A protein surface that mixes exposed hydrophobic groups, backbone amides and charged side chains poses a problem of fit: a partner must cover the greasy parts while replacing the hydrogen bonds that polar groups lose when water is displaced. Here the surface belongs to a thioredoxin from Bacteroidota, and the partner is a minibinder of 66 residues.

Target sequence: MMKTIENNKDYETLIGQEKPILLDFYADWCGPCQSLLPIVEKLATEYEGKIEIQKVNVDKNSGLASKFGVRSIPSLFFLKKGKVVDKLNGAVPESVIREKLEVLLN

Starting binder sequence: MRWYGVKVHAVDENGEPFNLAVAVPEDDLEEFLAGVRDPEELARILDREALPSFRRLEIEVRRIRR

Computed backbone of the complex, before any changes:
């Protein structure tokens, strides 16, 4: 079950840990976002312990969405050591996400 | 804030299909739509290597009602 960033404190805790991070920015009313969520949840289970994979609701976390410069959803942000190193926009195939997760681990 | 669903259906010059579905805020919609008509900009939006020219490009825009 994928963790949800609920506030800025959750975000600060997340970036303070050492594992790489994948953030999925979404909204409940966003159809493409809902299509992507089960794929990202599957990957969260698969990469448990290796990559922190969490979701951010843009309606509930507008400040964080603004901080990341989110201009469309869904948007996936790949982070290392608190810095964004890669990004994907839209409901992309699982294989595209997996490839970037493997790069993120290296 | 008003959001728009954008669906892009394209076929590149090699005959490969290309699909993108996103929600975009009103304030960003014009810039987003201009970008998806340019293969190089679309590649950047999708974070992929340079795409070939599109043989076909169809864009659907719909206001999202919540």
């Amino acid at each position: 079950m994928m963790k949800t960033i609920e506030n800025n404190k959750d975000y600060e805790t997340l970036i303070g840990q050492e594992k790489p991070i994948l953030l999925d920015f979404y909204a409940d009313w966003c159809g493409p976002c809902q299509s992507l969520l089960p794929i990202v949840e599957k990957l969260a289970t698969e990469y448990e312990g290796k990559i922190e994979i969490q979701k951010v609701n843009v309606d509930k976390n507008s400040g964080l969405a603004s901080k990341f410069g989110v201009r469309s959803i869904p948007s996936l942000f790949f982070l290392k050591k608190g810095k964004v190193v890669d990004k994907l926009n839209g409901a992309v195939p699982e294989s595209v996400i997996r490839e970037k997760l493997e790069v993120l681990l290296n | 804030m008003r959001w728009y669903g954008v669906k892009v259906h394209a076929v590149d010059e090699n005959g490969e299909p290309f699909n993108l579905a996103v929600a975009v805020p009103e304030d960003d919609l014009e810039e987003f739509l201009a970008g998806v008509r340019d293969p190089e900009e679309l590649a950047r939006i999708l974070d992929r290597e340079a795409l070939p020219s599109f043989r076909r490009l169809e864009i659907e825009v719909r206001r999202i009602r919540r």

All structures and binding outcomes here are computed predictions, with nothing measured by experiment.

In the starting design, the binder's second strand lays A21 against target P32, V22 against target S72, and A23 against target W29 and I73. Binder W3, I64 and R66 also gather around that tryptophan. The binder's first helix offers D28 and E31 to target R71, while its second helix reaches target N89. Each candidate is made from the best design so far, called the baseline, and is compared with it.

The first candidate carries R66H. The binder's terminal arginine rests on target W29 and forms a salt bridge with target D59. The change is predicted to make the binder less potent than the baseline. No reliable bound structure emerges, but histidine is shorter and mostly neutral, so it may be a poor substitute in both contacts.

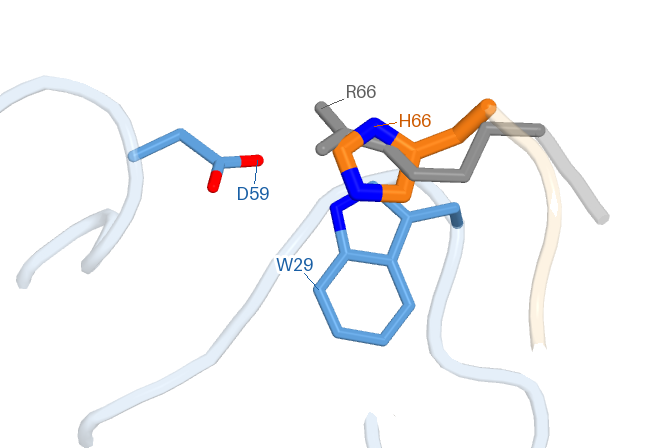
R66H beside target W29 and D59, with the old side chain in gray, the new one in orange and target residues in blue. In every panel, a dashed line is a polar contact in that particular model; the discussion ignores those that don't recur across predictions.

D28Q alters a residue in the binder's first helix that lies against target R71 and pairs with its charge. The modelled interface is likely worse than that of the baseline. The binder cannot be placed with confidence, though the loss of a negative charge beside the arginine is a plausible cause.

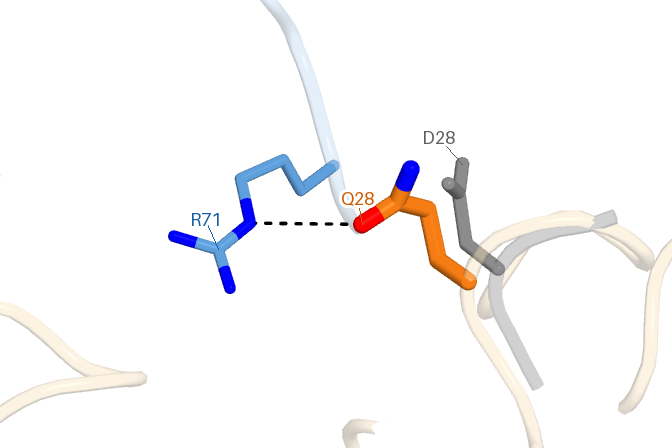
D28Q beside target R71.

R48E and I64A change two binder loop residues together. R48 has no consistent partner, while I64 touches target W29. With this pair, predicted binding gets worse, and the binding geometry is uncertain. Alanine would cover less of the tryptophan, but that effect cannot be separated from the charge reversal.

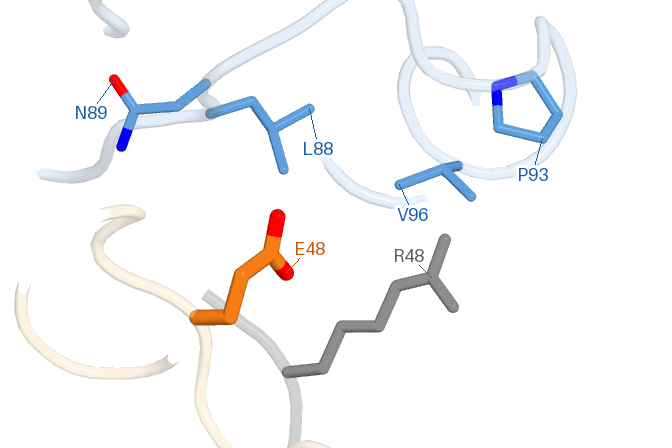
R48E near target L88, N89, P93 and V96, with the candidate laid onto the baseline pose.

D47G removes a binder loop aspartate that touches target K87 and K100, forming a salt bridge with the latter while sitting close to the like charge of target D86. The change is expected to make the binder more potent. Glycine hydrogen-bonds to target K100 through its backbone. Relief of repulsion, perhaps helped by a more flexible loop, may outweigh the lost salt bridge. D47G enters the baseline.

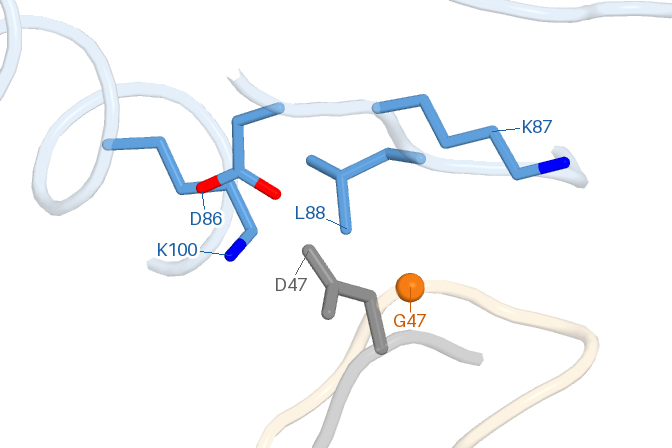
D47G among target D86, K87, L88 and K100.

A23L enlarges a binder strand residue that sits against target W29 and I73 and shares a backbone hydrogen bond with the isoleucine. The computed interface is likely far worse than the baseline's. No dependable pose is found. One reasonable inference is that leucine is hard to accommodate where two backbones approach so closely.

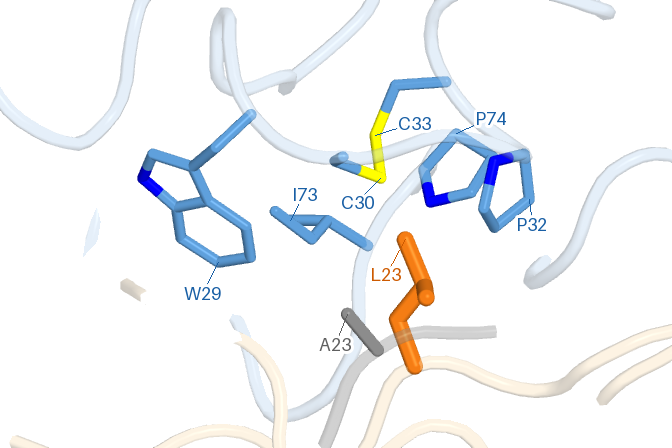
A23L laid onto the baseline pose, among target W29, C30, P32, C33, I73 and P74.

A21G removes the methyl group with which the same strand touches target P32. In this case, predicted binding stays about where it was. The proline contact gives way to a backbone hydrogen bond with target A91, and the two may roughly offset each other. The baseline keeps its alanine.

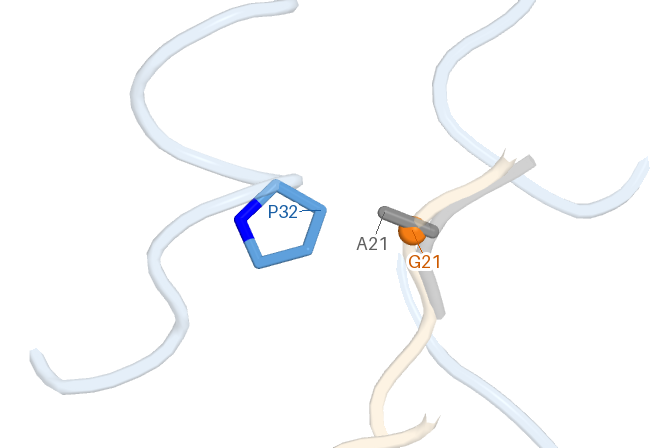
A21G beside target P32.

L20F puts an aromatic ring in place of a binder strand leucine that only grazes target N89 and G90. The prediction is a less potent binder. Phenylalanine reaches target V92, yet that added contact does not explain the decline. Leucine may simply fit the local shape better.

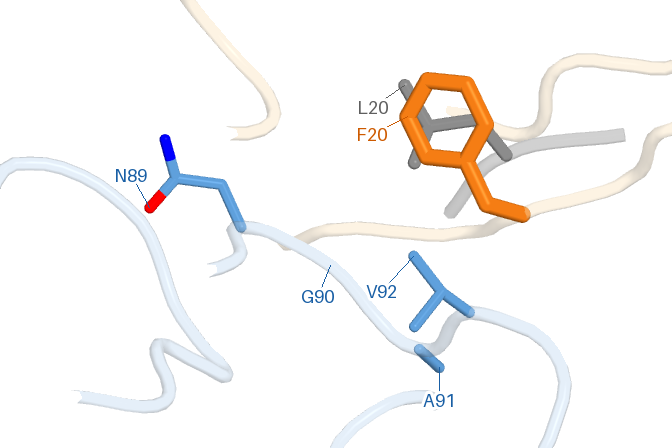
L20F beside target N89, G90, A91 and V92.

A21E and A23P replace two alanines of this strand, the first touching target P32 and the second target W29 and I73. Their modelled interface is likely worse than that of the baseline. The binder adopts a different pose, in which E21 meets target W29 and C30, hydrogen-bonds to the backbone of target G31, and takes over the backbone pairing with target I73. Binder P23 retains only the tryptophan contact. Proline has no amide hydrogen to donate, which could explain the rearrangement, although neither change is isolated here.

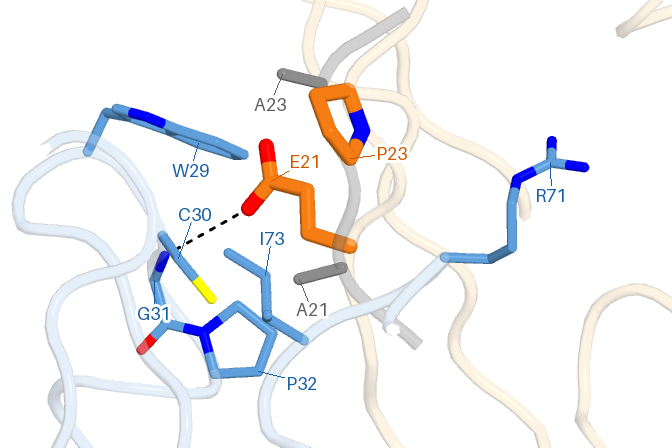
A21E and A23P near target W29, C30, G31, P32, R71 and I73, with the old binder laid onto the new pose.

D28A and R66E alter the binder's salt-bridge partners for target R71 and D59, respectively; R66 also leans on target W29. Predicted binding gets far worse. Binder A28 still touches the target arginine, but E66 has no lasting contact, and binder R65 now meets the tryptophan. Losing both salt bridges, while bringing an acid toward target D59, probably contributes.

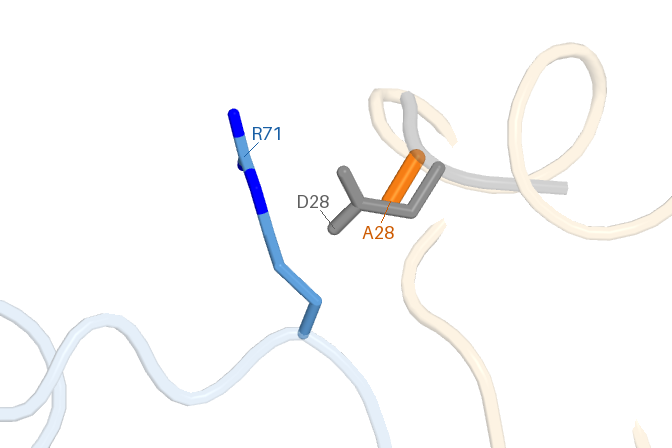
D28A beside target R71.

I45Q changes a residue of the binder's second helix whose backbone hydrogen-bonds to target N89. It is predicted to render the binder far more potent. Glutamine lies against that asparagine and makes both a backbone-to-backbone hydrogen bond and a further hydrogen bond with it, while binder V22 gains contact with target I73. An amide can donate and accept hydrogen bonds, so it likely suits this polar partner better than a hydrocarbon does. I45Q joins D47G in the baseline.

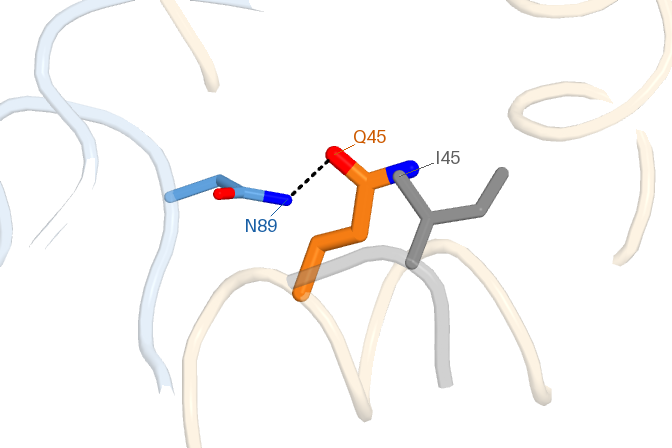
I45Q beside target N89.

L20M and A21E change neighbours on the binder strand, where leucine skims target N89 and G90 and alanine touches target P32. The computed interface is likely far worse than the baseline's. M20 finds no stable partner, though E21 keeps the proline contact. Binder Q45 falls back to a single backbone hydrogen bond with target N89, binder L46 takes over the backbone pairing, and binder V22 leaves target I73. This shift around the asparagine may underlie the loss.

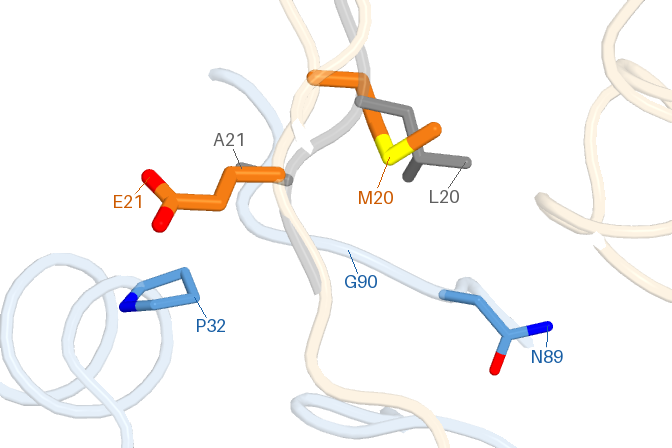
A21E and L20M beside target P32, N89 and G90.

L20M is next made alone, replacing the leucine that lightly brushes target N89 and G90. Here, modelled binding gets worse. Methionine meets target V92, binder F18 meets target P93, and binder A21 pairs its backbone with target A91. Meanwhile, binder V22 trades target S72 and I73 for G90, and binder W3 loses target V58. The strand appears to settle less favourably. The larger loss in the preceding candidate suggests that A21E adds a cost in that combination.

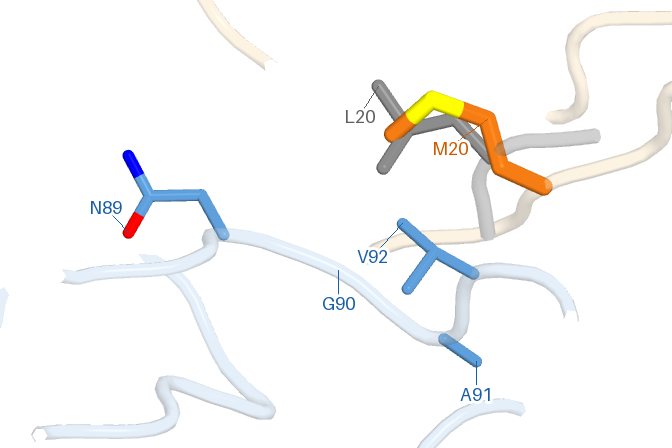
L20M near target N89, G90, A91 and V92, with the old binder laid onto the new pose.

A23V introduces a branched side chain where the binder's alanine meets target W29 and I73. The binder is expected to be far less potent. Valine keeps the backbone bond to target I73, but its packing partners are now target W29, C30 and P32. Neighbouring binder residues gain contacts with target G90 and A91, while binder W3 loses target V58, binder V22 loses target I73, and binder Q45 loses its backbone pairing with target N89. A little extra bulk seems to disturb much of the interface.

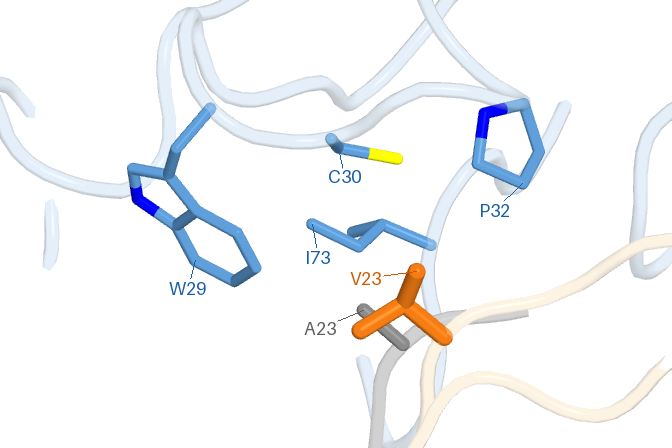
A23V among target W29, C30, P32 and I73.

A21E now comes with L51P. Binder A21 touches target P32, whereas L51 lies in a binder loop without regular target contact. The predicted interface is likely better than that of the baseline. E21 still touches the target proline, P51 has no steady partner, and binder L20 now rests against target N89. The direct contacts of the changed residues do not explain the gain, though proline might help by restricting the loop. Both changes are carried forward.

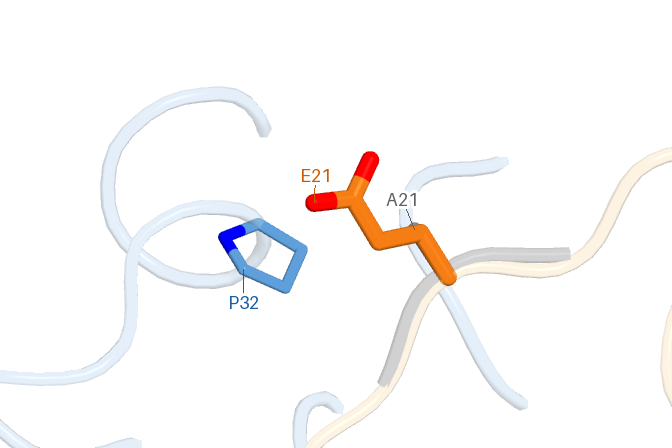
A21E beside target P32.

L20Y replaces the binder leucine that now lies on target N89. With tyrosine, computed binding gets far worse. The ring makes no persistent target contact. Backbone pairing with target N89 passes from binder Q45 to L46, and binder V22 loses target I73, although binder G47 regains a hydrogen bond to target K100. As with phenylalanine and methionine, the replacement may fit poorly in a space suited to leucine.

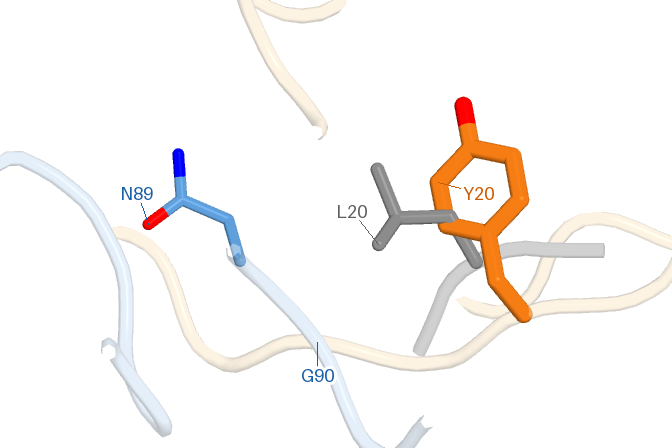
L20Y beside target N89 and G90.

A23L is tried on the present baseline, where binder A23 still contacts target W29 and I73. Again the prediction is a less potent binder. Leucine preserves the backbone hydrogen bond and touches target W29, C30 and P32, and binder V22 gains target N89. Like valine, however, it no longer nestles against target I73, which suggests that alanine's small size allows a better fit.

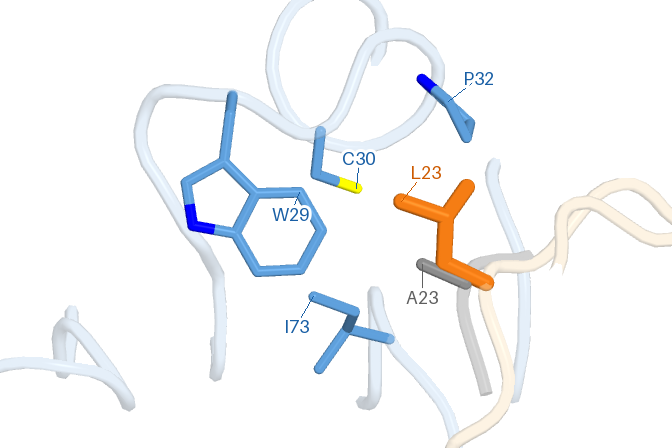
A23L among target W29, C30, P32 and I73.

P25T and R66K alter a binder strand proline at the fringe of target R71 and S72, and the terminal arginine, which in this baseline touches only target W29. The modelled interface is likely far worse. T25 adds a backbone hydrogen bond with target R71, and K66 keeps the tryptophan contact while forming a salt bridge with target D59. These contacts do not account for the result, and either change could be responsible.

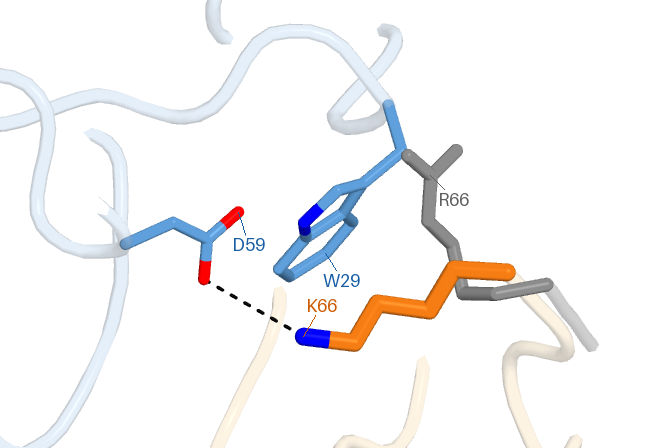
R66K beside target W29 and D59.

E21A restores alanine in place of the binder glutamate that touches target P32. For this reversal, predicted binding stays about the same. Alanine keeps the contact, and binder F32 meets target S72. Glutamate therefore seems dispensable, which points to L51P as the likelier source of their joint gain. The baseline retains E21.

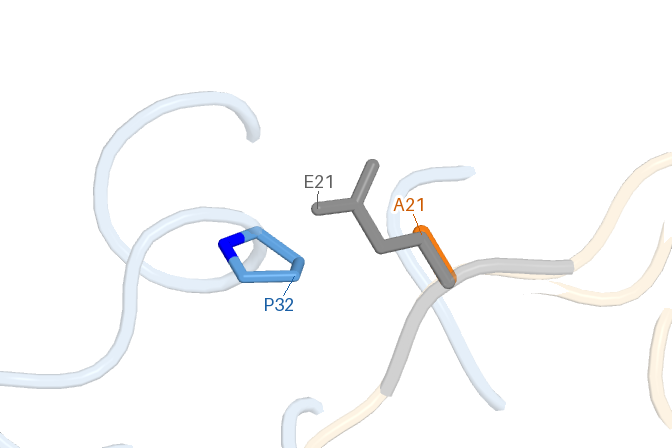
E21A beside target P32.

E21D and L46P shorten the binder side chain on target P32 and replace a second-helix leucine that lies just within reach of target L88, N89, V92 and V96. Together they are predicted to leave the binder far less potent. D21 keeps its contact, but P46 has no steady one. Target N89 loses its contact with binder L20 and its hydrogen bonds with binder Q45. Proline may distort the helix beside the glutamine, though its effect is not tested alone.

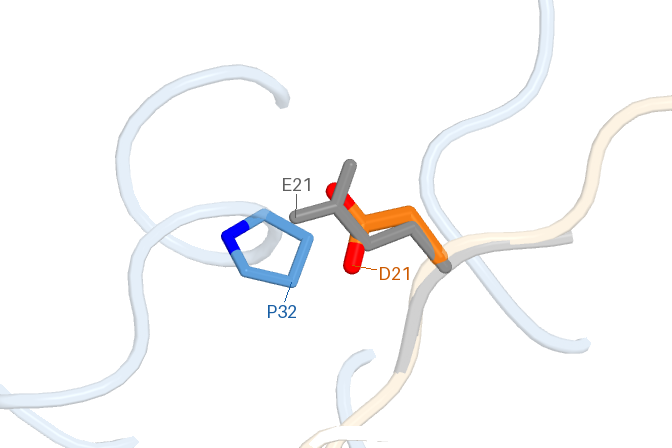
E21D beside target P32.

The best design overall carries A21E, I45Q, D47G and L51P. It is predicted to bind far better than the starting design, and its interface is modelled with confidence.

Final binder sequence: MRWYGVKVHAVDENGEPFNLEVAVPEDDLEEFLAGVRDPEELARQLGREAPPSFRRLEIEVRRIRR

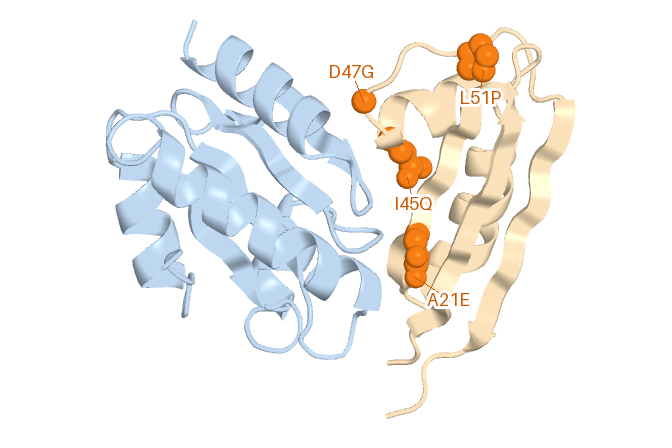
The final complex, with the target in pale blue, the binder in pale orange and side chains that differ from the start as orange spheres.

Against this target, the predictions favor a binder strand that pairs its backbone with target I73, together with a polar anchor on target N89. Binder position 23 is best served by alanine, since valine, leucine and a combination containing proline all fare worse. Glutamine at binder position 45 supplies the anchor, and leucine at position 20 touches the same asparagine and is preferred to methionine or an aromatic residue. Position 21, beside target P32, is more tolerant, accepting glycine, alanine or, in some contexts, glutamate.

Around this core, the favored design covers target W29 with binder W3, I64 and R66, sets binder V22 against target S72 and I73, and keeps the acidic binder residues D28 and E31 beside target R71. It has glycine at binder position 47, avoiding an acid near target D86, and probably benefits from proline at loop position 51. The predictions disfavor added bulk at binder position 23, loss of charge opposite target R71, and changes that unsettle the hydrogen bonds to target N89, even when they bring new contacts elsewhere.